Side chains at the interface of a minibinder and a cyanovirin-N domain

The target is a cyanovirin-N domain-containing protein from Pezizomycotina.

Target sequence: MSFYQSALSFELDDDHILKAVLQDEDGEERESELDLNHIIGNNDGTFEWGGQNFKDSASDIELHREGDEEVPILRARLNNVEGEEIDADINLAERITNDNGNLVFV

Starting minibinder: DERRAEARRLIEEMLRAYRAGNLDEVRAAARRYLALNGEPLPEEEDELFDEILREYGERLEEGYESGNPNNAVAFLAAIKKRRAERAQ

Predicted starting complex, target first:
Amino acid sequence: MSFYQSALSFELDDDHILKAVLQDEDGEERESELDLNHIIGNNDGTFEWGGQNFKDSASDIELHREGDEEVPILRARLNNVEGEEIDADINLAERITNDNGNLVFV
Amino acid sequence: DERRAEARRLIEEMLRAYRAGNLDEVRAAARRYLALNGEPLPEEEDELFDEILREYGERLEEGYESGNPNNAVAFLAAIKKRRAERAQ
């Protein structure tokens, strides 16, 4: 199950730390953090799952809730190989889950 | 275009120089890359460059081995960012 569907709240801290209040398997509220710099990189101006340190070459980093379902979209301008800033986005729900109250990269 | 090709060439040159242990050539390639974007690295900031280079060393080595330029892009962006922070 993707994390946002069972989260009471979530936000982005310091442009790279995903913080959430999640429900665990017993329905209890748990706070969890996941450093996106450890799991997301920049591939020539596009976000890349499994890479690292996207923040080092990013600007205007924002976490958006998009659509009626409020899907968690990370948006930024990423430097490509030329050093140009390219608008990029990535759907955090694709690879981040709630595992018994913990944010987990899968 | 010609600018993208030059930028990639400078990244490859920088990575090759780093692998060879030729830090003067790493700095020269980085300067030329930054100058393409109108942000030359002054010589008085060589200490900042060296500090960031030490921080990014393993990632540059990985970039050379994989042929992936992204670690070099991050290194170069970090130089720009930290220069701005020091200027305050």

All structures and binding outcomes here are computed predictions, not measurements.

We begin in the binder's third helix with p.Arg59Glu, which is expected to hurt. Arg59 forms a salt bridge with the target's Asp56, and with glutamate in its place the binder has no reliable predicted position. The likely reason is that an attraction between opposite charges has become a repulsion. The starting sequence remains our working design.

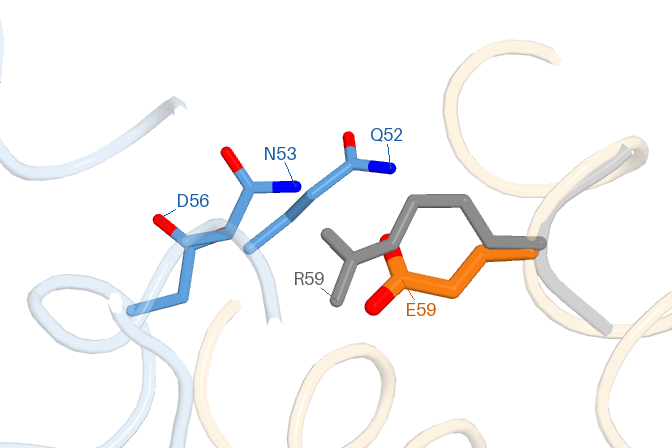
Binder p.Arg59Glu, overlaid on the earlier pose near target Gln52, Asn53 and Asp56, with the old side chain gray, the new one orange and target residues blue. Each close-up shows one of several predicted models, with close polar atoms joined by dashes; the text counts only contacts that most of the models share.

The next step, p.Lys81Gly in the fourth helix, is also expected to hurt. Lys81 only grazes the target's Lys55, yet the variant cannot be placed with confidence. So faint a contact explains little. Glycine makes a backbone more flexible, and it may loosen the helix.

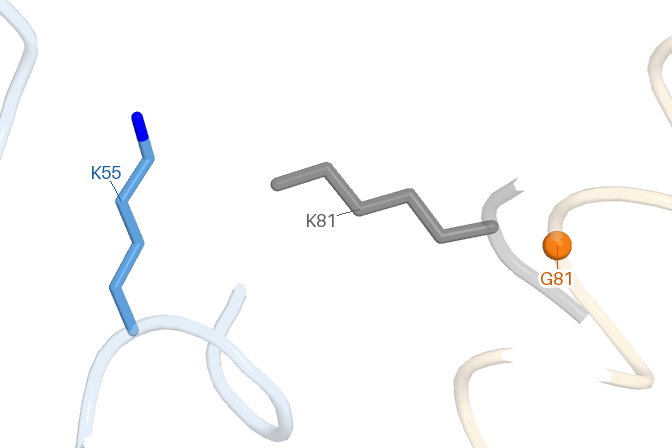
Binder p.Lys81Gly near target Lys55.

In the same helix, p.Val73Met is expected to hurt. The binder's valine rests against the target's Asn79, whereas methionine leaves the arrangement of the complex uncertain. Perhaps a longer side chain does not fit where the compact one sits.

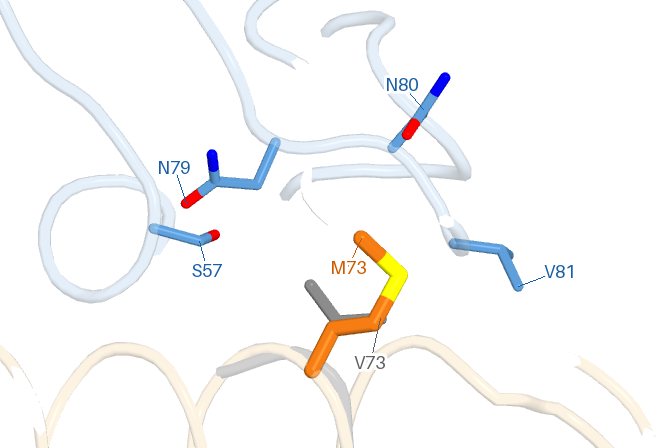
Binder p.Val73Met, overlaid on the earlier pose near target Ser57, Asn79, Asn80 and Val81.

We can expect p.Asn70Val to hurt as well. Asn70, early in the fourth helix, lies against the target's Asn42 and Asn43, hydrogen bonding to Asn43 and to the backbone of Asn42 and Asp44. Valine's side chain can make none of these bonds, which plausibly explains why no dependable binding position emerges.

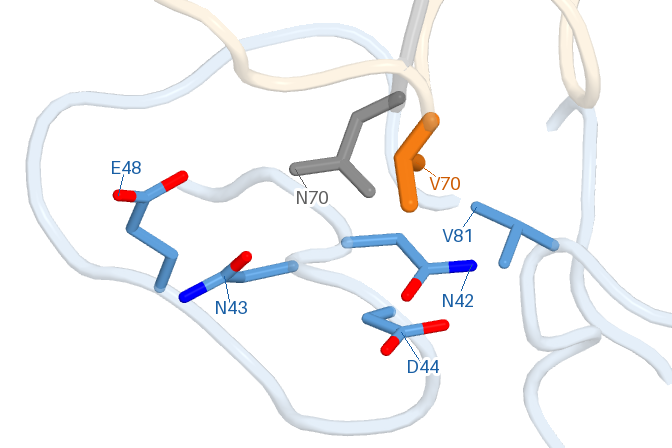
Binder p.Asn70Val near target Asn42, Asn43 and Asp44.

Over in the second helix, p.Tyr33Val is expected to hurt. The tyrosine hydrogen bonds to the backbone of the target's Val81 and Gly83. Valine is short and has no polar group to offer that backbone, a likely reason the modelled complex becomes uncertain.

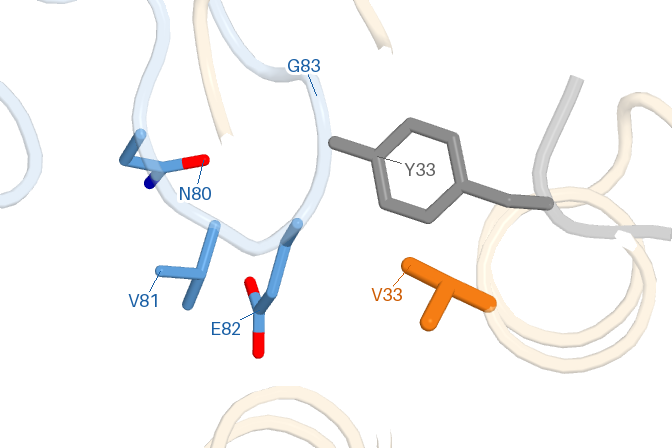
Binder p.Tyr33Val near target Val81, Glu82 and Gly83.

Now p.Asn70Val comes paired with p.Ala78Lys, and the combination is expected to hurt. Asn70 again gives up its hydrogen bonding group, while Ala78, further along the fourth helix, only brushes the target's Asp56. A lysine might suit that acidic neighbor, but the variant has no convincing placement. Since the valine is unfavorable alone, we learn little about the lysine.

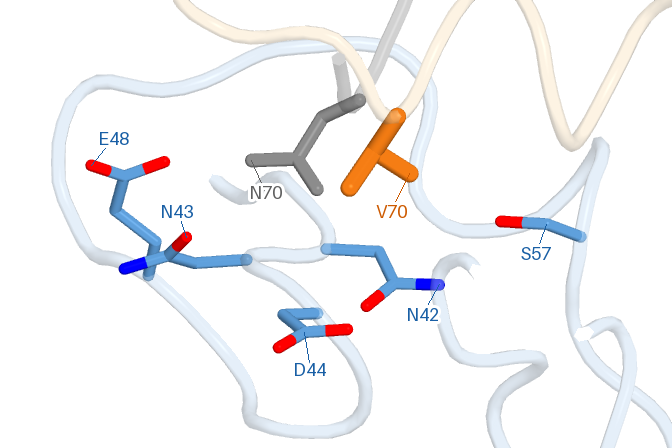
Binder p.Asn70Val, from the paired substitution, near target Asn42, Asn43 and Asp44.

In the first helix, p.Ile11Glu is expected to hurt. Ile11 has only a glancing contact with the target's Val81, and the variant's position is unresolved. A charge may be unwelcome beside that hydrophobic residue, or it may disturb the binder's own packing. The contacts cannot tell us which.

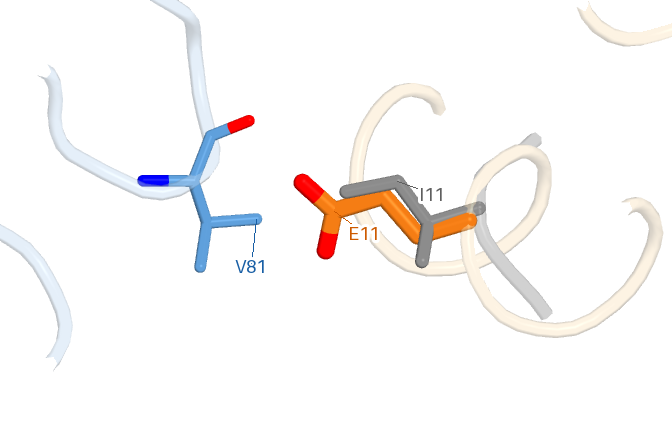
Binder p.Ile11Glu, overlaid on the earlier pose near target Val81.

Next comes p.Asn37Phe in the second helix, and it is expected to hurt. Asn37 hydrogen bonds to the backbone of the target's Glu82. Phenylalanine removes that ability and adds bulk, and either could explain why the binder no longer docks convincingly.

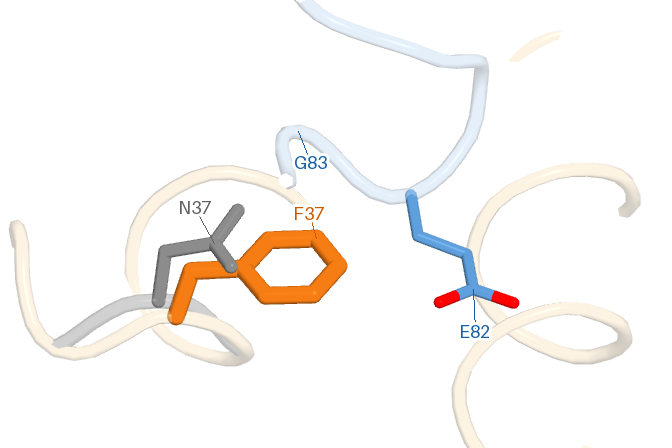
Binder p.Asn37Phe, overlaid on the earlier pose near target Glu82 and Gly83.

Together, p.Tyr33Ser and p.Ala74Arg are expected to hurt. Serine keeps a hydroxyl but is probably too short to reach the target backbone at Val81 and Gly83. Arginine adds a long side chain to the fourth helix, where Ala74 just meets the target's Asp56 and Ser57. The complex is poorly defined, and we cannot divide the blame. So far, no substitution has been kept.

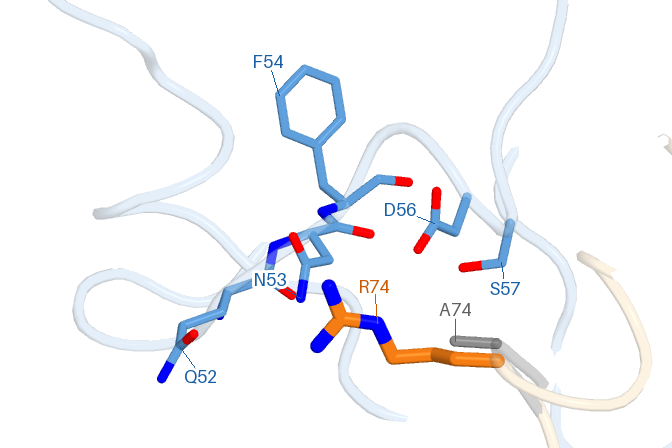
Binder p.Ala74Arg, overlaid on the earlier pose near target Asp56 and Ser57.

We return to binder position 81 with p.Lys81Tyr, which is expected to help a great deal. Where lysine hardly reached the target's Lys55, tyrosine lies against Ala58 and Ser59 and hydrogen bonds to Asn79 and Glu85. It seems to suit this spot because its ring covers a loop while its hydroxyl finds polar partners on the neighboring strands. Elsewhere, the binder's Tyr33 settles against the target's Val81 and Gly83, and Asn37 against Gly83, although Asn70 loses its close fit with Asn42 and Asn43 and its bond to Asp44. Tyr81 joins the working design.

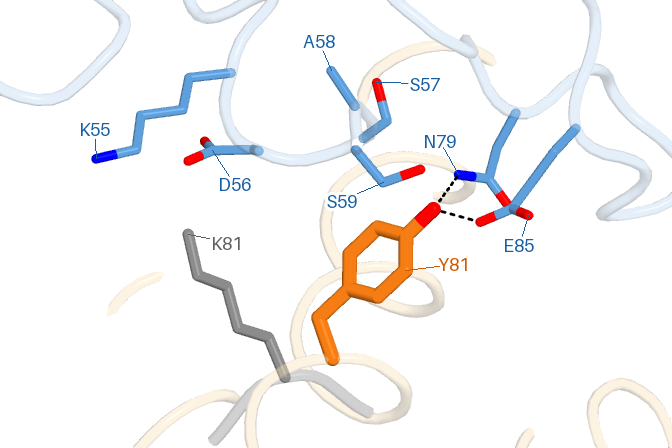
Binder p.Lys81Tyr near target Lys55, Ala58, Ser59, Asn79 and Glu85.

On that background, p.Val73Leu is expected to hurt badly. Leucine is only a carbon larger than the valine that meets the target's Asn79, yet the binder loses its well-defined position. As with methionine, the inference is that there is little room for extra length.

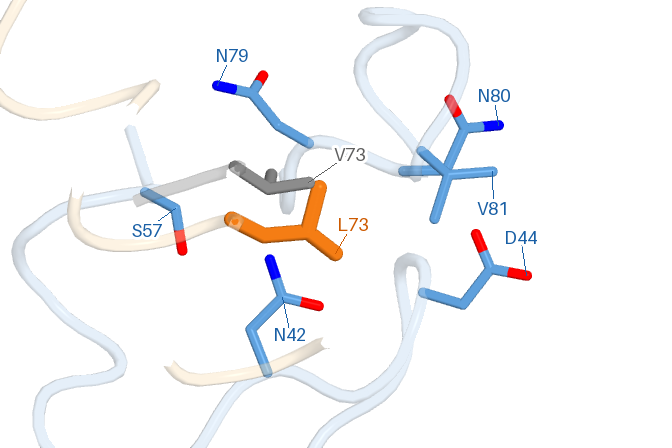
Binder p.Val73Leu near target Asn79, Asn80 and Val81.

The following step, p.Ala78Thr, is expected to hurt. Threonine turns alanine's marginal contact with the target's Asp56 into a hydrogen bond to its backbone, while the binder's Tyr33 loses its packing against Gly83. Threonine also favors helices less than alanine does, which may offset the new bond. We keep alanine.

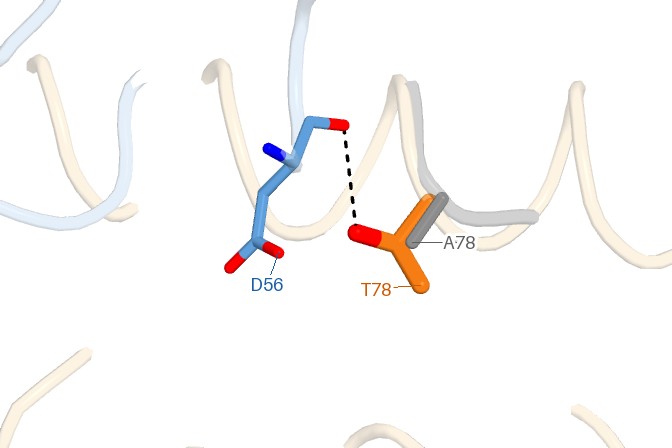
Binder p.Ala78Thr near target Asp56.

Near the start of the first helix, p.Arg3Lys is expected to help. Arginine scarcely meets the target's Glu82, but lysine lies along Glu82 and Glu84 and forms a salt bridge with Glu84. Both side chains are positive, so the gain presumably comes from where the charge can sit on this acidic patch. We carry Lys3 forward.

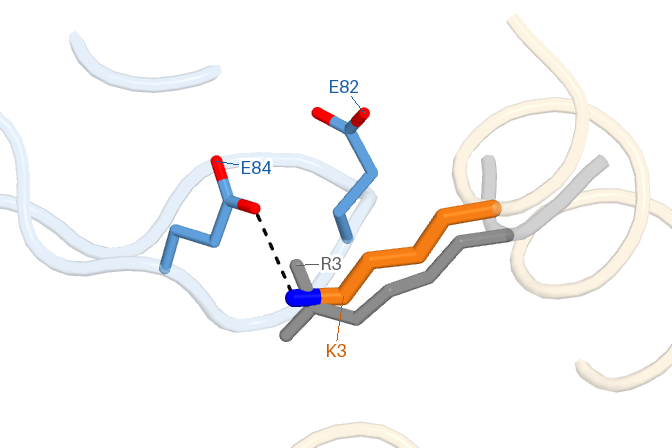
Binder p.Arg3Lys near target Glu82 and Glu84.

Then we have p.Arg8Met with p.Val73Tyr, a pair expected to hurt severely. In the working design, Arg8 of the first helix leans on the target's Val81, and Val73 on Asn79. The variant finds no trustworthy placement. A bulky tyrosine at 73 would fit the pattern of methionine and leucine there, but this step cannot separate its effect from the loss of Arg8.

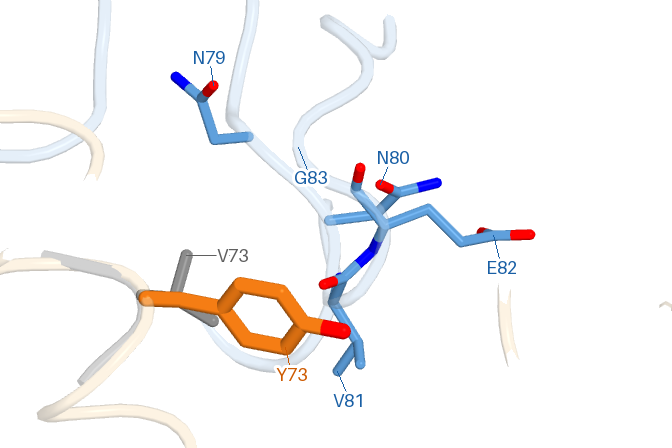
Binder p.Val73Tyr, overlaid on the earlier pose near target Asn79, Asn80 and Val81.

We meet p.Ala78Thr again, now with Lys3 present, and it is expected to make little difference. Threonine forms the same bond to the backbone of the target's Asp56, this time with no loss elsewhere. In neither setting does that bond bring a predicted gain, and the working design stays as it is.

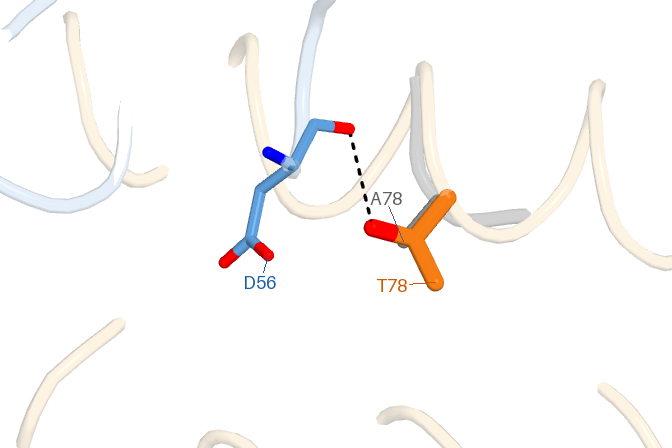
Binder p.Ala78Thr, in the design carrying Lys3, near target Asp56.

The pair p.Asp1Ser and p.Ala7Lys is expected to hurt considerably. Locally, both look reasonable. Serine removes a negative charge near the target's Glu82 and makes no lasting contact, while lysine keeps the first helix's contact with Glu82 at position 7 and adds a bond to its backbone. The binder's Arg8 also gains a salt bridge with Glu82, Pro69 meets Val81, and Asn70 regains its bond to Asp44. However, Lys3 leaves the target's Glu84, and Arg4 loses its salt bridge with Asp44. Those losses may outweigh the gains, though we cannot assign them to either substitution.

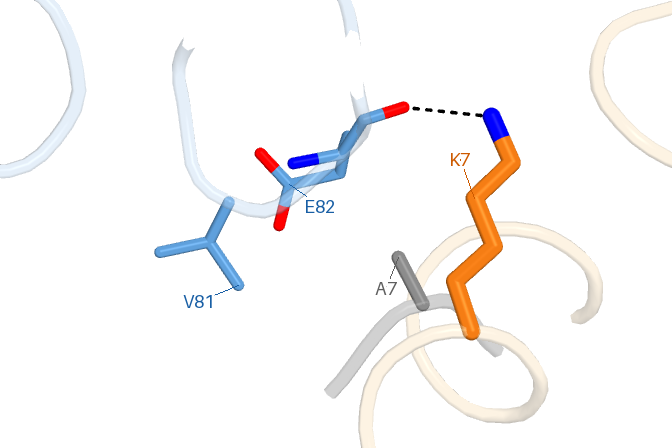
Binder p.Ala7Lys near target Val81 and Glu82.

Now take p.Tyr33His with p.Ala78Gln, which together are expected to help. Histidine keeps tyrosine's bond to the backbone of the target's Val81 and its contact with Glu82, but lets go of Gly83. Unlike valine or serine, it still offers a ring with a polar edge. Glutamine reaches the backbone of the target's Asp56, which alanine only skimmed. Meanwhile, the binder's Pro69 meets Val81, Val73 meets Asn80, and Asn70 bonds to the backbone of Asp44. The interface may simply sit better as a whole. The credit belongs to the pair, and both enter the working design.

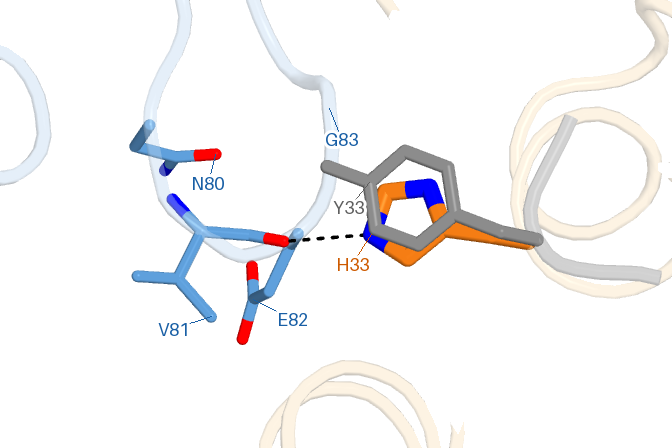
Binder p.Tyr33His near target Val81, Glu82 and Gly83.

From there, p.Gln78Leu is expected to hurt. Leucine cannot make glutamine's bond and stays at the fringe of the target's Asp56. The binder's Ala74 gains contact with Asp56, but Asn70 loses its bonds to Asn43 and Asp44, and Lys3 fits less closely against Glu84. Threonine bonded here without benefit, so glutamine's advantage may lie in making the bond with a longer side chain that suits a helix. Gln78 stays.

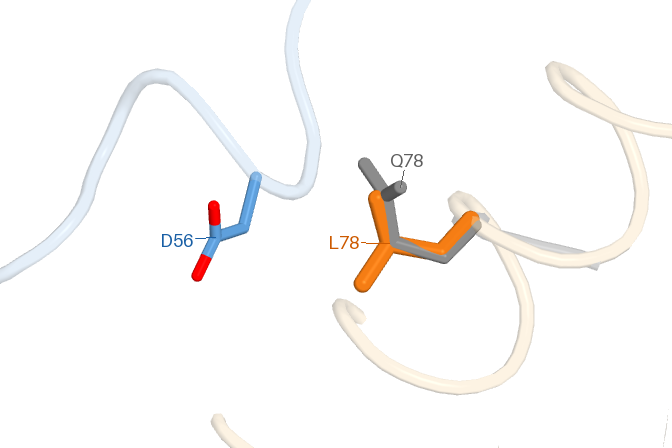
Binder p.Gln78Leu near target Asp56.

Back in the first helix, p.Arg4Glu is expected to leave binding about the same. The salt bridge with the target's Asp44 disappears, and a negative charge now sits near Asp44 and Glu82, although the packing and backbone hydrogen bond with Glu82 survive. The binder's Arg8 takes up a salt bridge with Asp44 and contacts Val81, which may compensate. Arg59 slips away from Asn53, and Asn70 loses its bonds to Asn43 and Asp44. With no predicted gain, we keep Arg4.

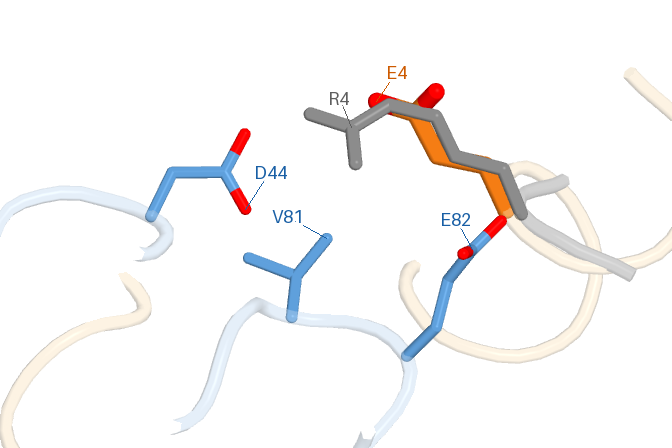
Binder p.Arg4Glu near target Asp44, Val81 and Glu82.

The best design overall therefore carries p.Arg3Lys, p.Tyr33His, p.Ala78Gln and p.Lys81Tyr. It is predicted to bind far better than the starting design, and its interface is modelled with confidence.

Final minibinder: DEKRAEARRLIEEMLRAYRAGNLDEVRAAARRHLALNGEPLPEEEDELFDEILREYGERLEEGYESGNPNNAVAFLAQIKYRRAERAQ

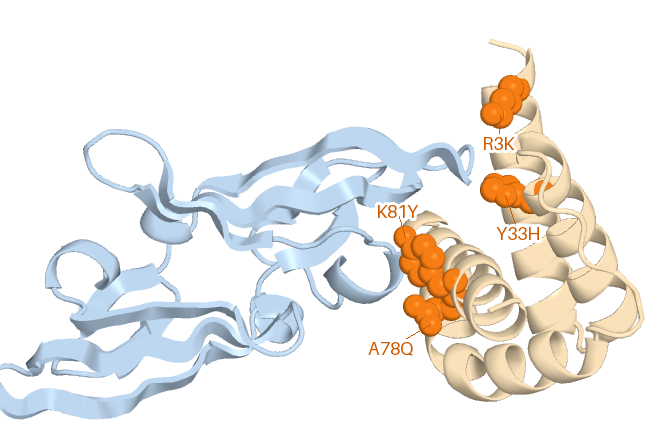
The whole final complex, with the target pale blue, the binder pale orange and side chains that differ from the start as orange spheres.

So what does this target want from a binder? Along the fourth helix, the predictions favor tyrosine at 81, covering the target's Ser57 to Ser59 and hydrogen bonding to Asn79 and Glu85. They favor a compact valine at 73, against the target's Asn79 to Val81, and asparagine at 70 for the polar groups of Asn42 to Asp44. At 78 they prefer glutamine to leucine beside the backbone of Asp56.

For the exposed backbone around the target's Val81 and Glu82, the predictions favor hydrogen bonding side chains from the second helix: asparagine at 37 and a polar ring at 33, either tyrosine or, alongside Gln78, histidine. They also favor well-placed positive charges, with the binder's Lys3 facing Glu84 and Arg59 facing Asp56. Position 4 appears more forgiving, perhaps because Arg8 can stand in.

The predictions argue against larger side chains at binder position 73, against the hydrophobic replacements tried at 33, 37, 70 and 78, and against glutamate at 11 or 59 and glycine at 81. They also caution against combining Ser1 with Lys7. On this target, a new contact is best judged by what happens to the rest of the modelled interface.